# Designing a minibinder against phosphoglycolate phosphatase

The target was phosphoglycolate phosphatase from Coriobacteriales.

Target sequence: MALTGVDVTGRRLVIFDFDGTLADTIPAITATARTVLLGHGLAEDELGDLLRLVGPPFPQAYSLVYGFSPEEAMQITREYREIYHGLGVAAWPLFDGVRELLEDLRAAGRLTAVASSKRGFMVERALEDNGVSALFDVRRGKPSDGEVAKATTIAQVLDDLGLSAADAVMVGDRYHDVEAASACGMPCVGVTYGGAAAPGELEGAGACAVAATVDELRRVLLGS

Starting binder sequence: DDDDDDDDKKELIRIIQRIPILLDKIRMALVNIIYEGSVTAEELEEIRQYAEEIEELLKKIEEL

Co-folded model of the target and the binder:
């Protein structure tokens, strides 16, 4: 659904977040977090909605959602990463229609990129496992476990391609993506098909359009 | 129904969509202060601005 008068069908570059946007990673993220949390003194009935952990950065998400001290949240995060980094392609399958969308964008002459808060080596592995690495002109994640603002990663993509924010549109599934795009001066198309965003979250953050399916996303980006 | 009712419903939906985001920002700012072990005047002002925006939005609801 288009929410503003901004037309993104002519943008030279489409920048995608990875988790919840290109790949259906939420089940693996929440299952891994569940395993670690049960090892840190939570009972099954104390977990609540694990989707609350999807979006905010680790380790802070564990403090935010469950009240863990910084020290214990850091330990939970280390254990989480050890498990998660050992998972295979079943943990990051593309959403149905994403490969075709990338092919259609490239056939239309658009540049495509990933800008993710995920570690860069994990972005590369996940794209290779899905056989879509060659469908991206730039693939950026964060270089270390340290904190890197998503707006910084988006800016690096622009620099890699010699483009400005006026040439680009961001696609993401959480308000953080919308805000990072805004900080860089570009519009963001929100997507809800991954299920992580609260009702109205993307609209409230100022997404220029919200797509409930990959087919709707295609129509927003290509006009057809 | 008339145009005024439709406009009020759209505005309420917009406000409901914005307030949870502002609450998340306050919560995350507070968690970050805990991680830093101290608070700056800039961080407090940021939190204050989010709280003021929420209050303004609640006043708009009362006007609907």
């Amino acid at each position: 659904m288009a929410l503003t008068g901004v037309d993104v069908t002519g943008r030279r570059l489409v920048i995608f977040d990875f988790d919840g946007t290109l790949a259906d990673t939420i089940p693996a993220i929440t299952a891994t977090a569940r395993t670690v949390l049960l090892g840190h003194g939570l009972a099954e009935d104390e977990l609540g909605d694990l989707l609350r952990l999807v979006g905010p950065p680790f380790p802070q998400a564990y403090s935010l959602v469950y009240g863990f001290s910084p020290e214990e949240a850091m330990q939970i995060t280390r254990e989480y990463r050890e498990i998660y980094h050992g998972l295979g392609v079943a943990a990051w399958p593309l959403f149905d229609g994403v490969r075709e969308l990338l092919e259609d964008l490239r056939a239309a002459g658009r540049l495509t990129a990933v800008a993710s808060s995920k570690r860069g080596f994990m972005v590369e592995r996940a794209l290779e496992d899905n056989g879509v690495s060659a469908l991206f002109d730039v693939r950026r994640g964060k270089p270390s476990d340290g904190e890197v603002a998503k707006a910084t990663t988006i800016a690096q993509v622009l620099d890699d391609l010699g483009l400005s924010a006026a040439d680009a549109v961001m696609v993401g599934d959480r308000y953080h993506d919308v805000e990072a795009a805004s900080a860089c001066g570009m519009p963001c198309v929100g997507v809800t098909y991954g299920g992580a965003a609260a009702p109205g979250e993307l609209e409230g953050a100022g997404a220029c359009a919200v797509a409930a399916t990959v087919d709707e996303l295609r129509r927003v980006l290509l006009g057809s | 129904d008339d145009d005024d009712d439709d406009d009020d419903k759209k505005e309420l939906i917009r406000i409901i969509q914005r307030i949870p985001i502002l609450l998340d920002k306050i919560r995350m700012a507070l968690v970050n202060i805990i991680y830093e072990g101290s608070v700056t005047a800039e961080e407090l002002e940021e939190i204050r601005q989010y709280a003021e925006e929420i209050e303004e939005l609640l006043k708009k609801i009362e006007e609907l």

The structures and binding effects described here were all computed, and it would take experiments to confirm them.

1. The first variant carried V31H in the binder's first helix, and computed binding went down. Neither it nor the starting design could be placed reliably on the target, so there were no contacts to explain why histidine fared worse than the smaller, nonpolar valine. The starting design remained the parent sequence, the one on which the next variant was built.

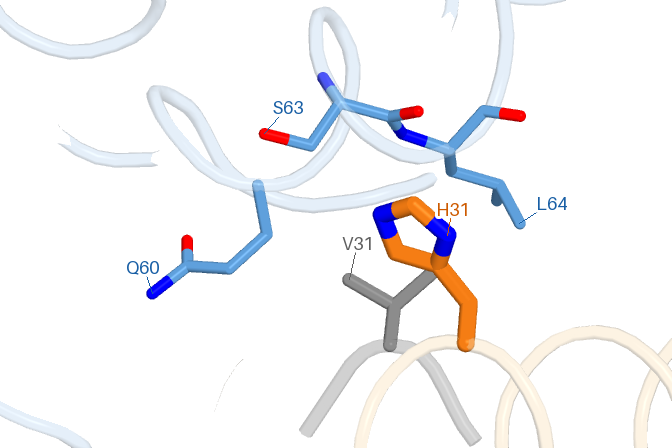
V31H near target residues Q60, S63 and L64, with the old side chain in gray, the new one in orange and the target's residues in blue. Each close-up shows one of several predicted models, with close polar atoms joined by dashes; the text goes by what most predictions agree on, which may be fewer bonds.

2. Q17H, D24Q and K25R were made together, and computed binding stayed about level. The binder still had no well-defined position on the target, and the separate effects of the three substitutions could not be told apart. None was kept.

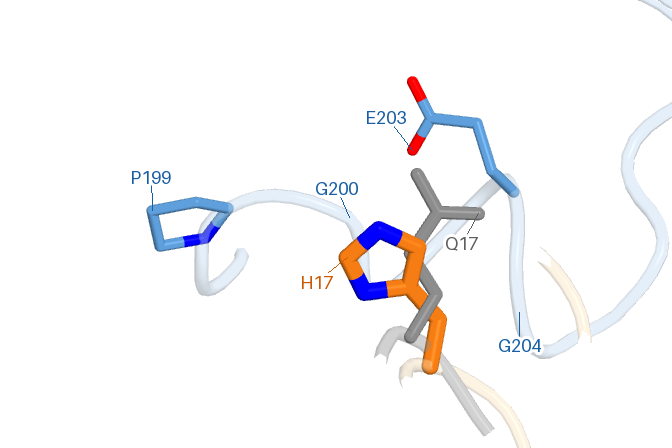
Q17H with target residues P199, G200, E203 and G204.

3. With Q17G, the binder was predicted to bind far better. It now settled into a defined position, with G17 just brushing target residues P199, G200, E201 and G204, where a loop runs into a helix. Glycine usually costs a helix some stability, but its lack of a side chain lets another surface come very close. The likely explanation was that glutamine, like the histidine tried before, took up room that the target needed. This variant became the parent sequence.

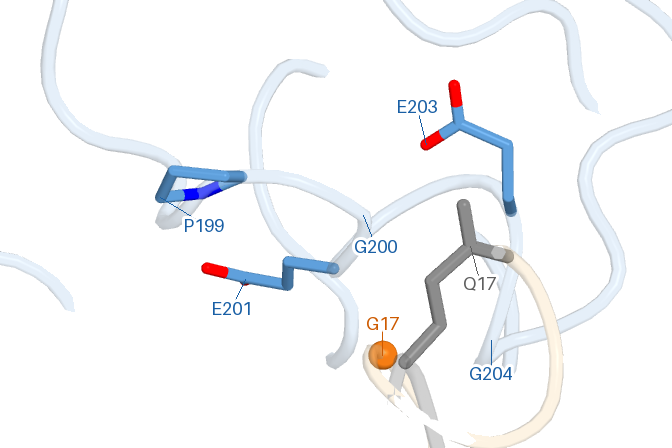
Q17G beside target residues P199, G200, E201, E203 and G204.

4. R18K made little difference to computed binding. The arginine had formed a salt bridge with the target's E179 and rested against its G204, whereas lysine kept only the G204 contact. Elsewhere, binder P20 came to lie against target A198, and binder D24 against target Y175. Those contacts, or the retained positive charge, may have made up for the lost salt bridge. The parent sequence kept R18.

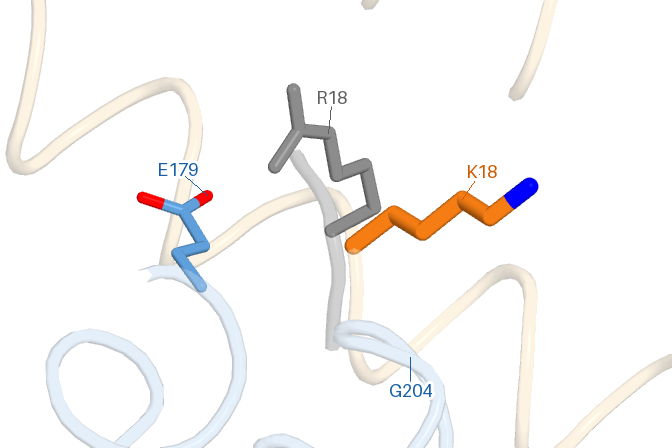
R18K with target residues E179 and G204.

5. At the same position, R18L sent computed binding down. Like lysine, leucine touched target G204 and made no salt bridge to target E179, so the missing bridge alone could not account for the drop. Leucine also removed the positive charge, which suggested that a cation was useful near this acidic part of the target even without a direct pairing. The substitution was dropped.

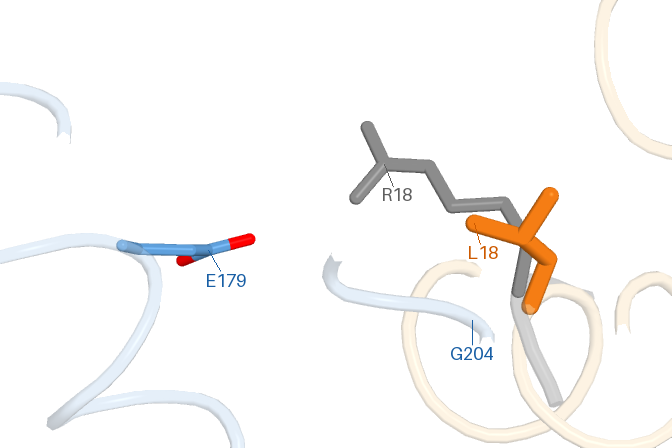
R18L next to the target's E179 and G204.

6. The R14A variant was predicted to bind about as well as the parent sequence. Arginine had only grazed target residues E203 and G204, while alanine sat against E203. The long, charged side chain apparently contributed little that a methyl group could not replace. R14A was not carried forward.

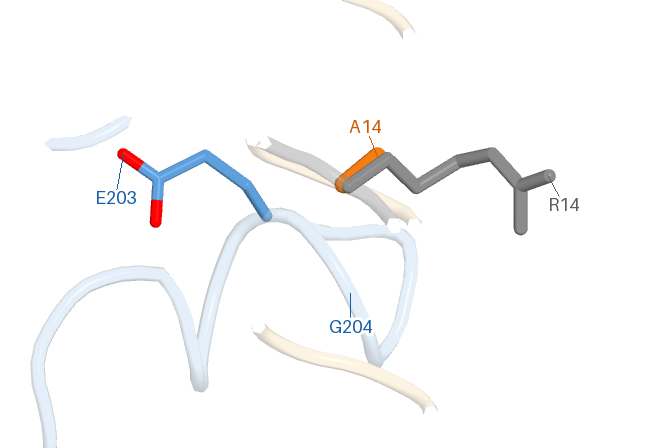
R14A alongside target residues E203 and G204.

7. Next came K9R, which left computed binding essentially unchanged. Neither lysine nor arginine made a lasting contact with the target from this early part of the helix, so exchanging one positive side chain for another probably had little to act on. K9 stayed.

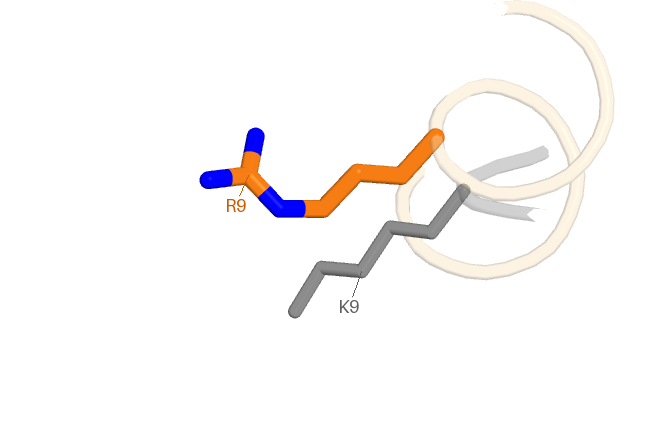
K9R on the binder, with no target residue close enough to be drawn.

8. With I21E, computed binding went down sharply. Isoleucine had nestled against target residues Y175, E201 and A205, and with glutamate in its place the binder no longer had a reliable position. The substitution probably cost a hydrophobic contact with the tyrosine ring and the alanine, while also pushing a negative charge toward the target's own E201. The parent sequence retained I21.

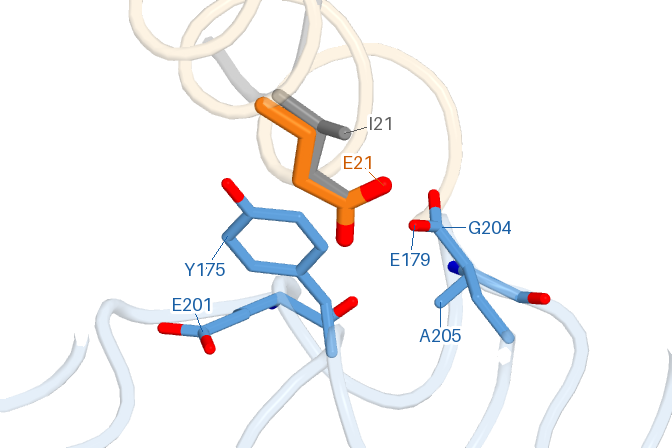
I21E among target residues Y175, E179, E201, G204 and A205.

9. I34V was predicted to bind about the same as the parent sequence. Both side chains leaned on the target's P70. Valine is one carbon smaller than isoleucine but similarly branched and nonpolar, which seemed enough to preserve the contact with the proline ring. The variant was set aside.

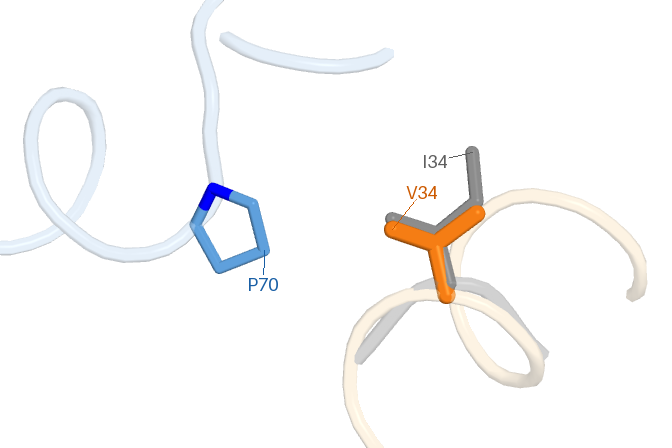
I34V with target residue P70.

10. Computed binding held roughly steady with R27Q. Glutamine lay against target L64 as arginine had, and binder M28 picked up a contact with the same leucine. Since leucine offers a charge nothing to pair with, the contact at position 27 probably relied on the hydrocarbon stretch that both side chains share. R27 remained in the parent sequence.

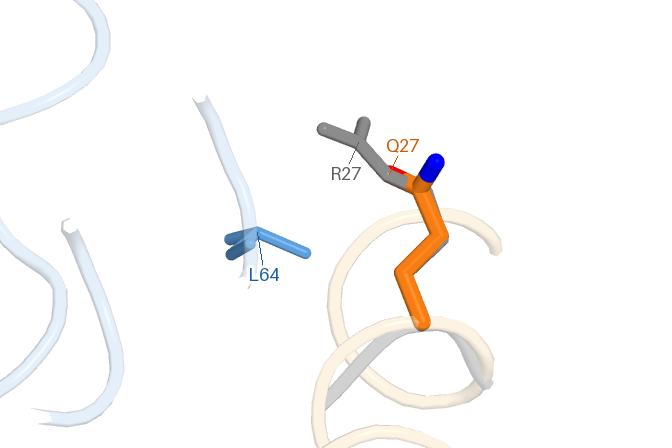
R27Q beside target residue L64.

11. D24N replaced an acid with its neutral amide and had no appreciable effect on computed binding. Aspartate and asparagine each made only glancing contact with target Y175, so the negative charge appeared to matter little in this parent sequence. The substitution was not adopted.

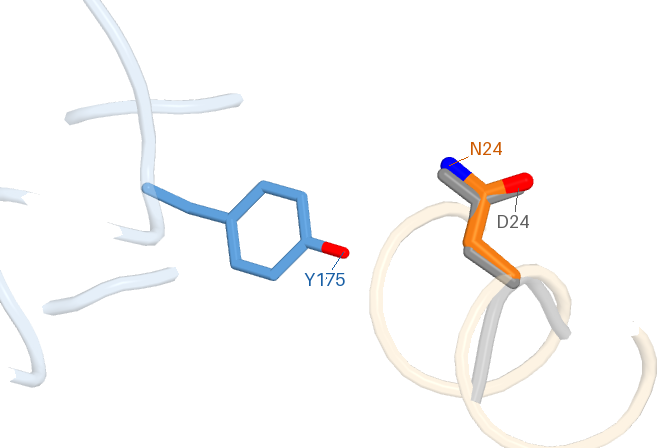
D24N near target residue Y175.

12. A variant combining R14Q, R18E and I21L was predicted to bind far worse. It could no longer be placed on the target with any certainty. In the parent sequence, R14 had skimmed target E203 and G204, R18 had paired with target E179, and I21 had fitted against target Y175, E201 and A205. Reversing the charge at position 18 plausibly turned attraction into repulsion, and leucine's different branching may have suited the space at position 21 poorly. Because the substitutions came together, none could be blamed individually, and all were discarded.

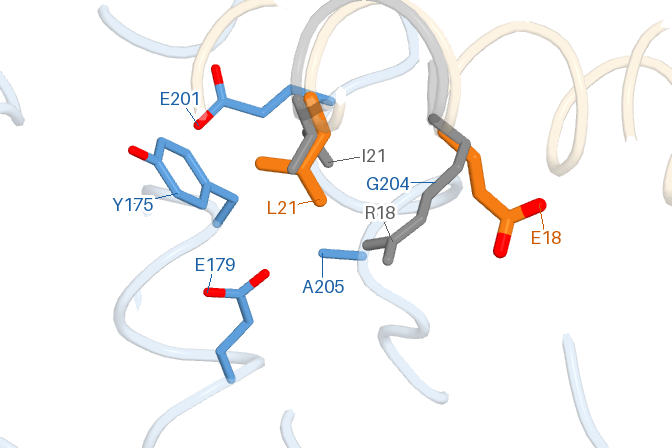
I21L and R18E with target residues Y175, E179, E201, G204 and A205.

13. When K25R was tried on its own, computed binding went down. Both lysine and arginine formed a salt bridge with target E179, so the contacts did not explain the loss. The broader guanidinium group may have been harder to accommodate, though that was only a guess. The parent sequence kept K25.

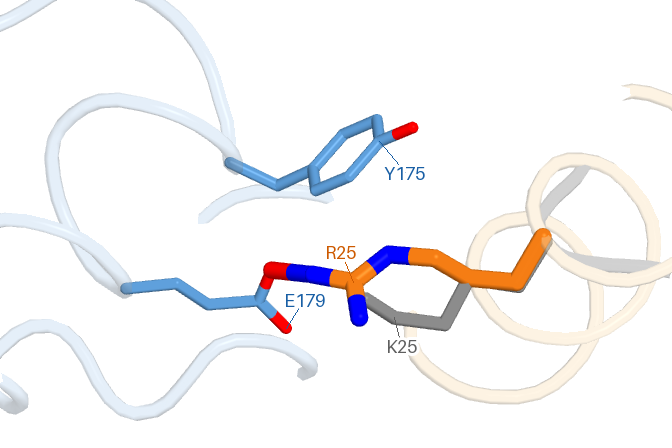
K25R next to target residues Y175 and E179.

14. M28L, I34W and Y35W were introduced together, and computed binding went up. L28 kept the methionine's contact with target Q60 and added target P57. Where I34 had met only the target's P70, W34 also reached its S63, F68 and S69. W35 preserved the tyrosine's packing against target P59, Q60, S63 and P70, still formed a hydrogen bond to S63, and extended to target A73 and M74. Broad indole rings probably suited this surface of prolines and other nonpolar groups, and tryptophan's ring NH can donate a hydrogen bond much as tyrosine's hydroxyl can. The gain could not be assigned to any one substitution, and all three entered the parent sequence.

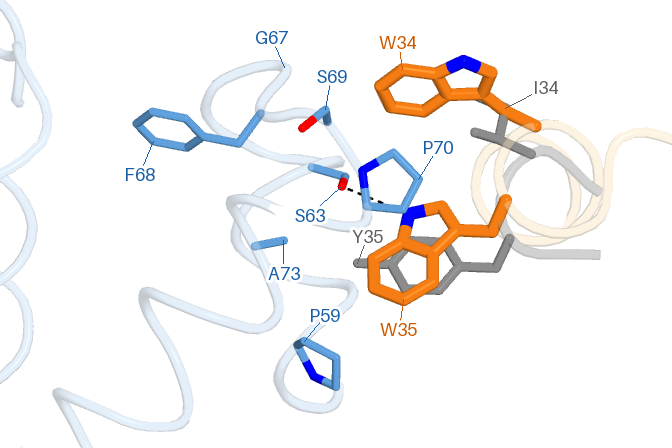
Y35W and I34W with target residues P59, S63, G67, F68, S69, P70 and A73.

15. The P20W variant was predicted to bind better. Proline had made no persistent contact in the parent sequence, whereas tryptophan lay against target residues Y175, A198 and E201. Binder D24, one helical turn away, also gained packing and a hydrogen bond with target Y175. The benefit may have come both from burying more surface and from removing a proline, which lacks the backbone NH needed for regular helical hydrogen bonding. W20 was carried forward.

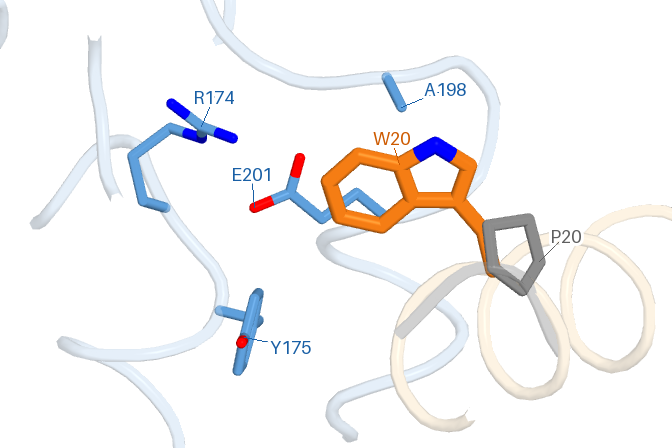
P20W among target residues R174, Y175, A198 and E201.

16. After R14K, computed binding was much as before. Lysine rested on target E203, as arginine did in this parent sequence, and binder K25 gained a contact with target Y175 to no evident benefit. Together with the earlier alanine variant, this pointed to position 14 being tolerant. R14 was left in place.

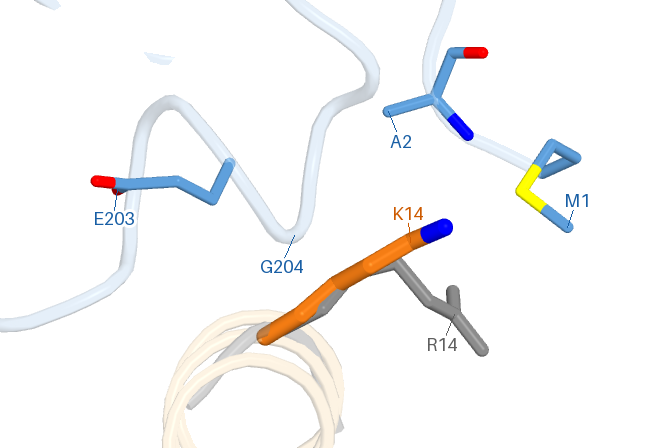
R14K with target residues M1, A2, E203 and G204.

17. G17Y brought computed binding down steeply. Glycine had sat in light contact with target P199, G200, E201 and G204, and with tyrosine the binder lost its defined placement. Glutamine and histidine had likewise failed to give one, which supported the idea that the target came too close here to admit a sizeable side chain. G17 was retained.

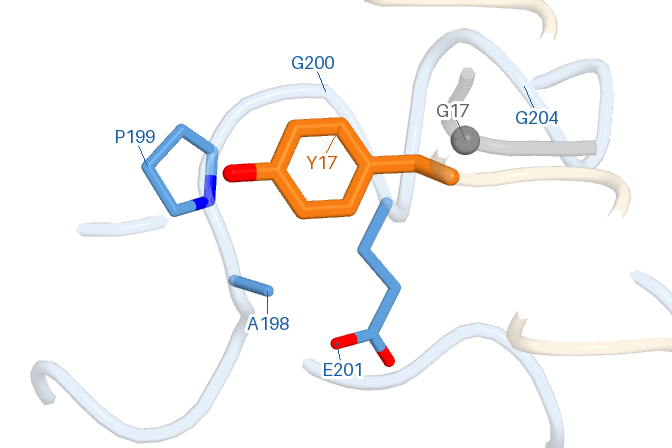
G17Y beside target residues A198, P199, G200, E201 and G204.

The best design overall was variant 15, which carried Q17G, P20W, M28L, I34W and Y35W. It was predicted to bind far better than the starting design, and its interface was modelled with confidence.

Final binder sequence: DDDDDDDDKKELIRIIGRIWILLDKIRLALVNIWWEGSVTAEELEEIRQYAEEIEELLKKIEEL

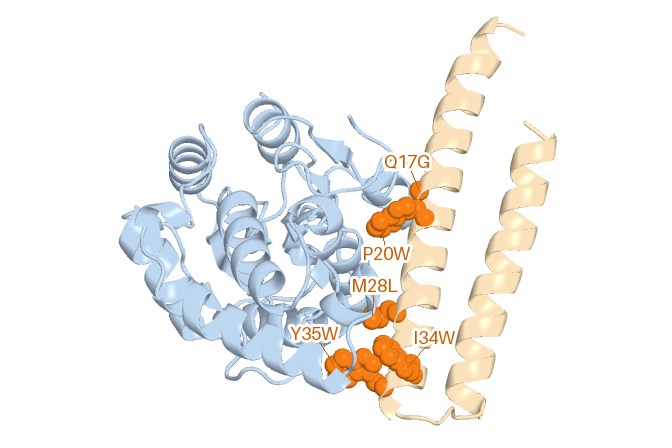
The whole final complex, with the target in pale blue, the binder in pale orange and the side chains that differ from the start as orange spheres.

The predictions favored a single binder helix spanning two patches of the target. At the patch formed by target Y175, E179 and the stretch from A198 to A205, the clearest preference was for glycine at binder position 17, apparently to allow a close approach, although other small residues were not tried. Beside it, the predictions favored hydrophobic side chains, W20 and I21, against target Y175, with binder D24 supplying a hydrogen bond. They also favored positive charges facing target E179: arginine or lysine at position 18, and lysine in preference to arginine at position 25.

At the other patch, between target P57 and M74, the favored side chains were nonpolar and aromatic. Binder L28, W34 and W35 raised computed binding as a set, while V31 sat against target Q60 and L64. Binder positions 9, 14, 24 and 27 tolerated the single substitutions tried there.

The changes to avoid, according to the predictions, were a bulky residue at position 17, an acid at position 21, leucine at position 18, arginine at position 25 and the combination of R14Q, R18E and I21L. Histidine at position 31 was also disfavored, though it was tested only before the binder had a defined place on the target.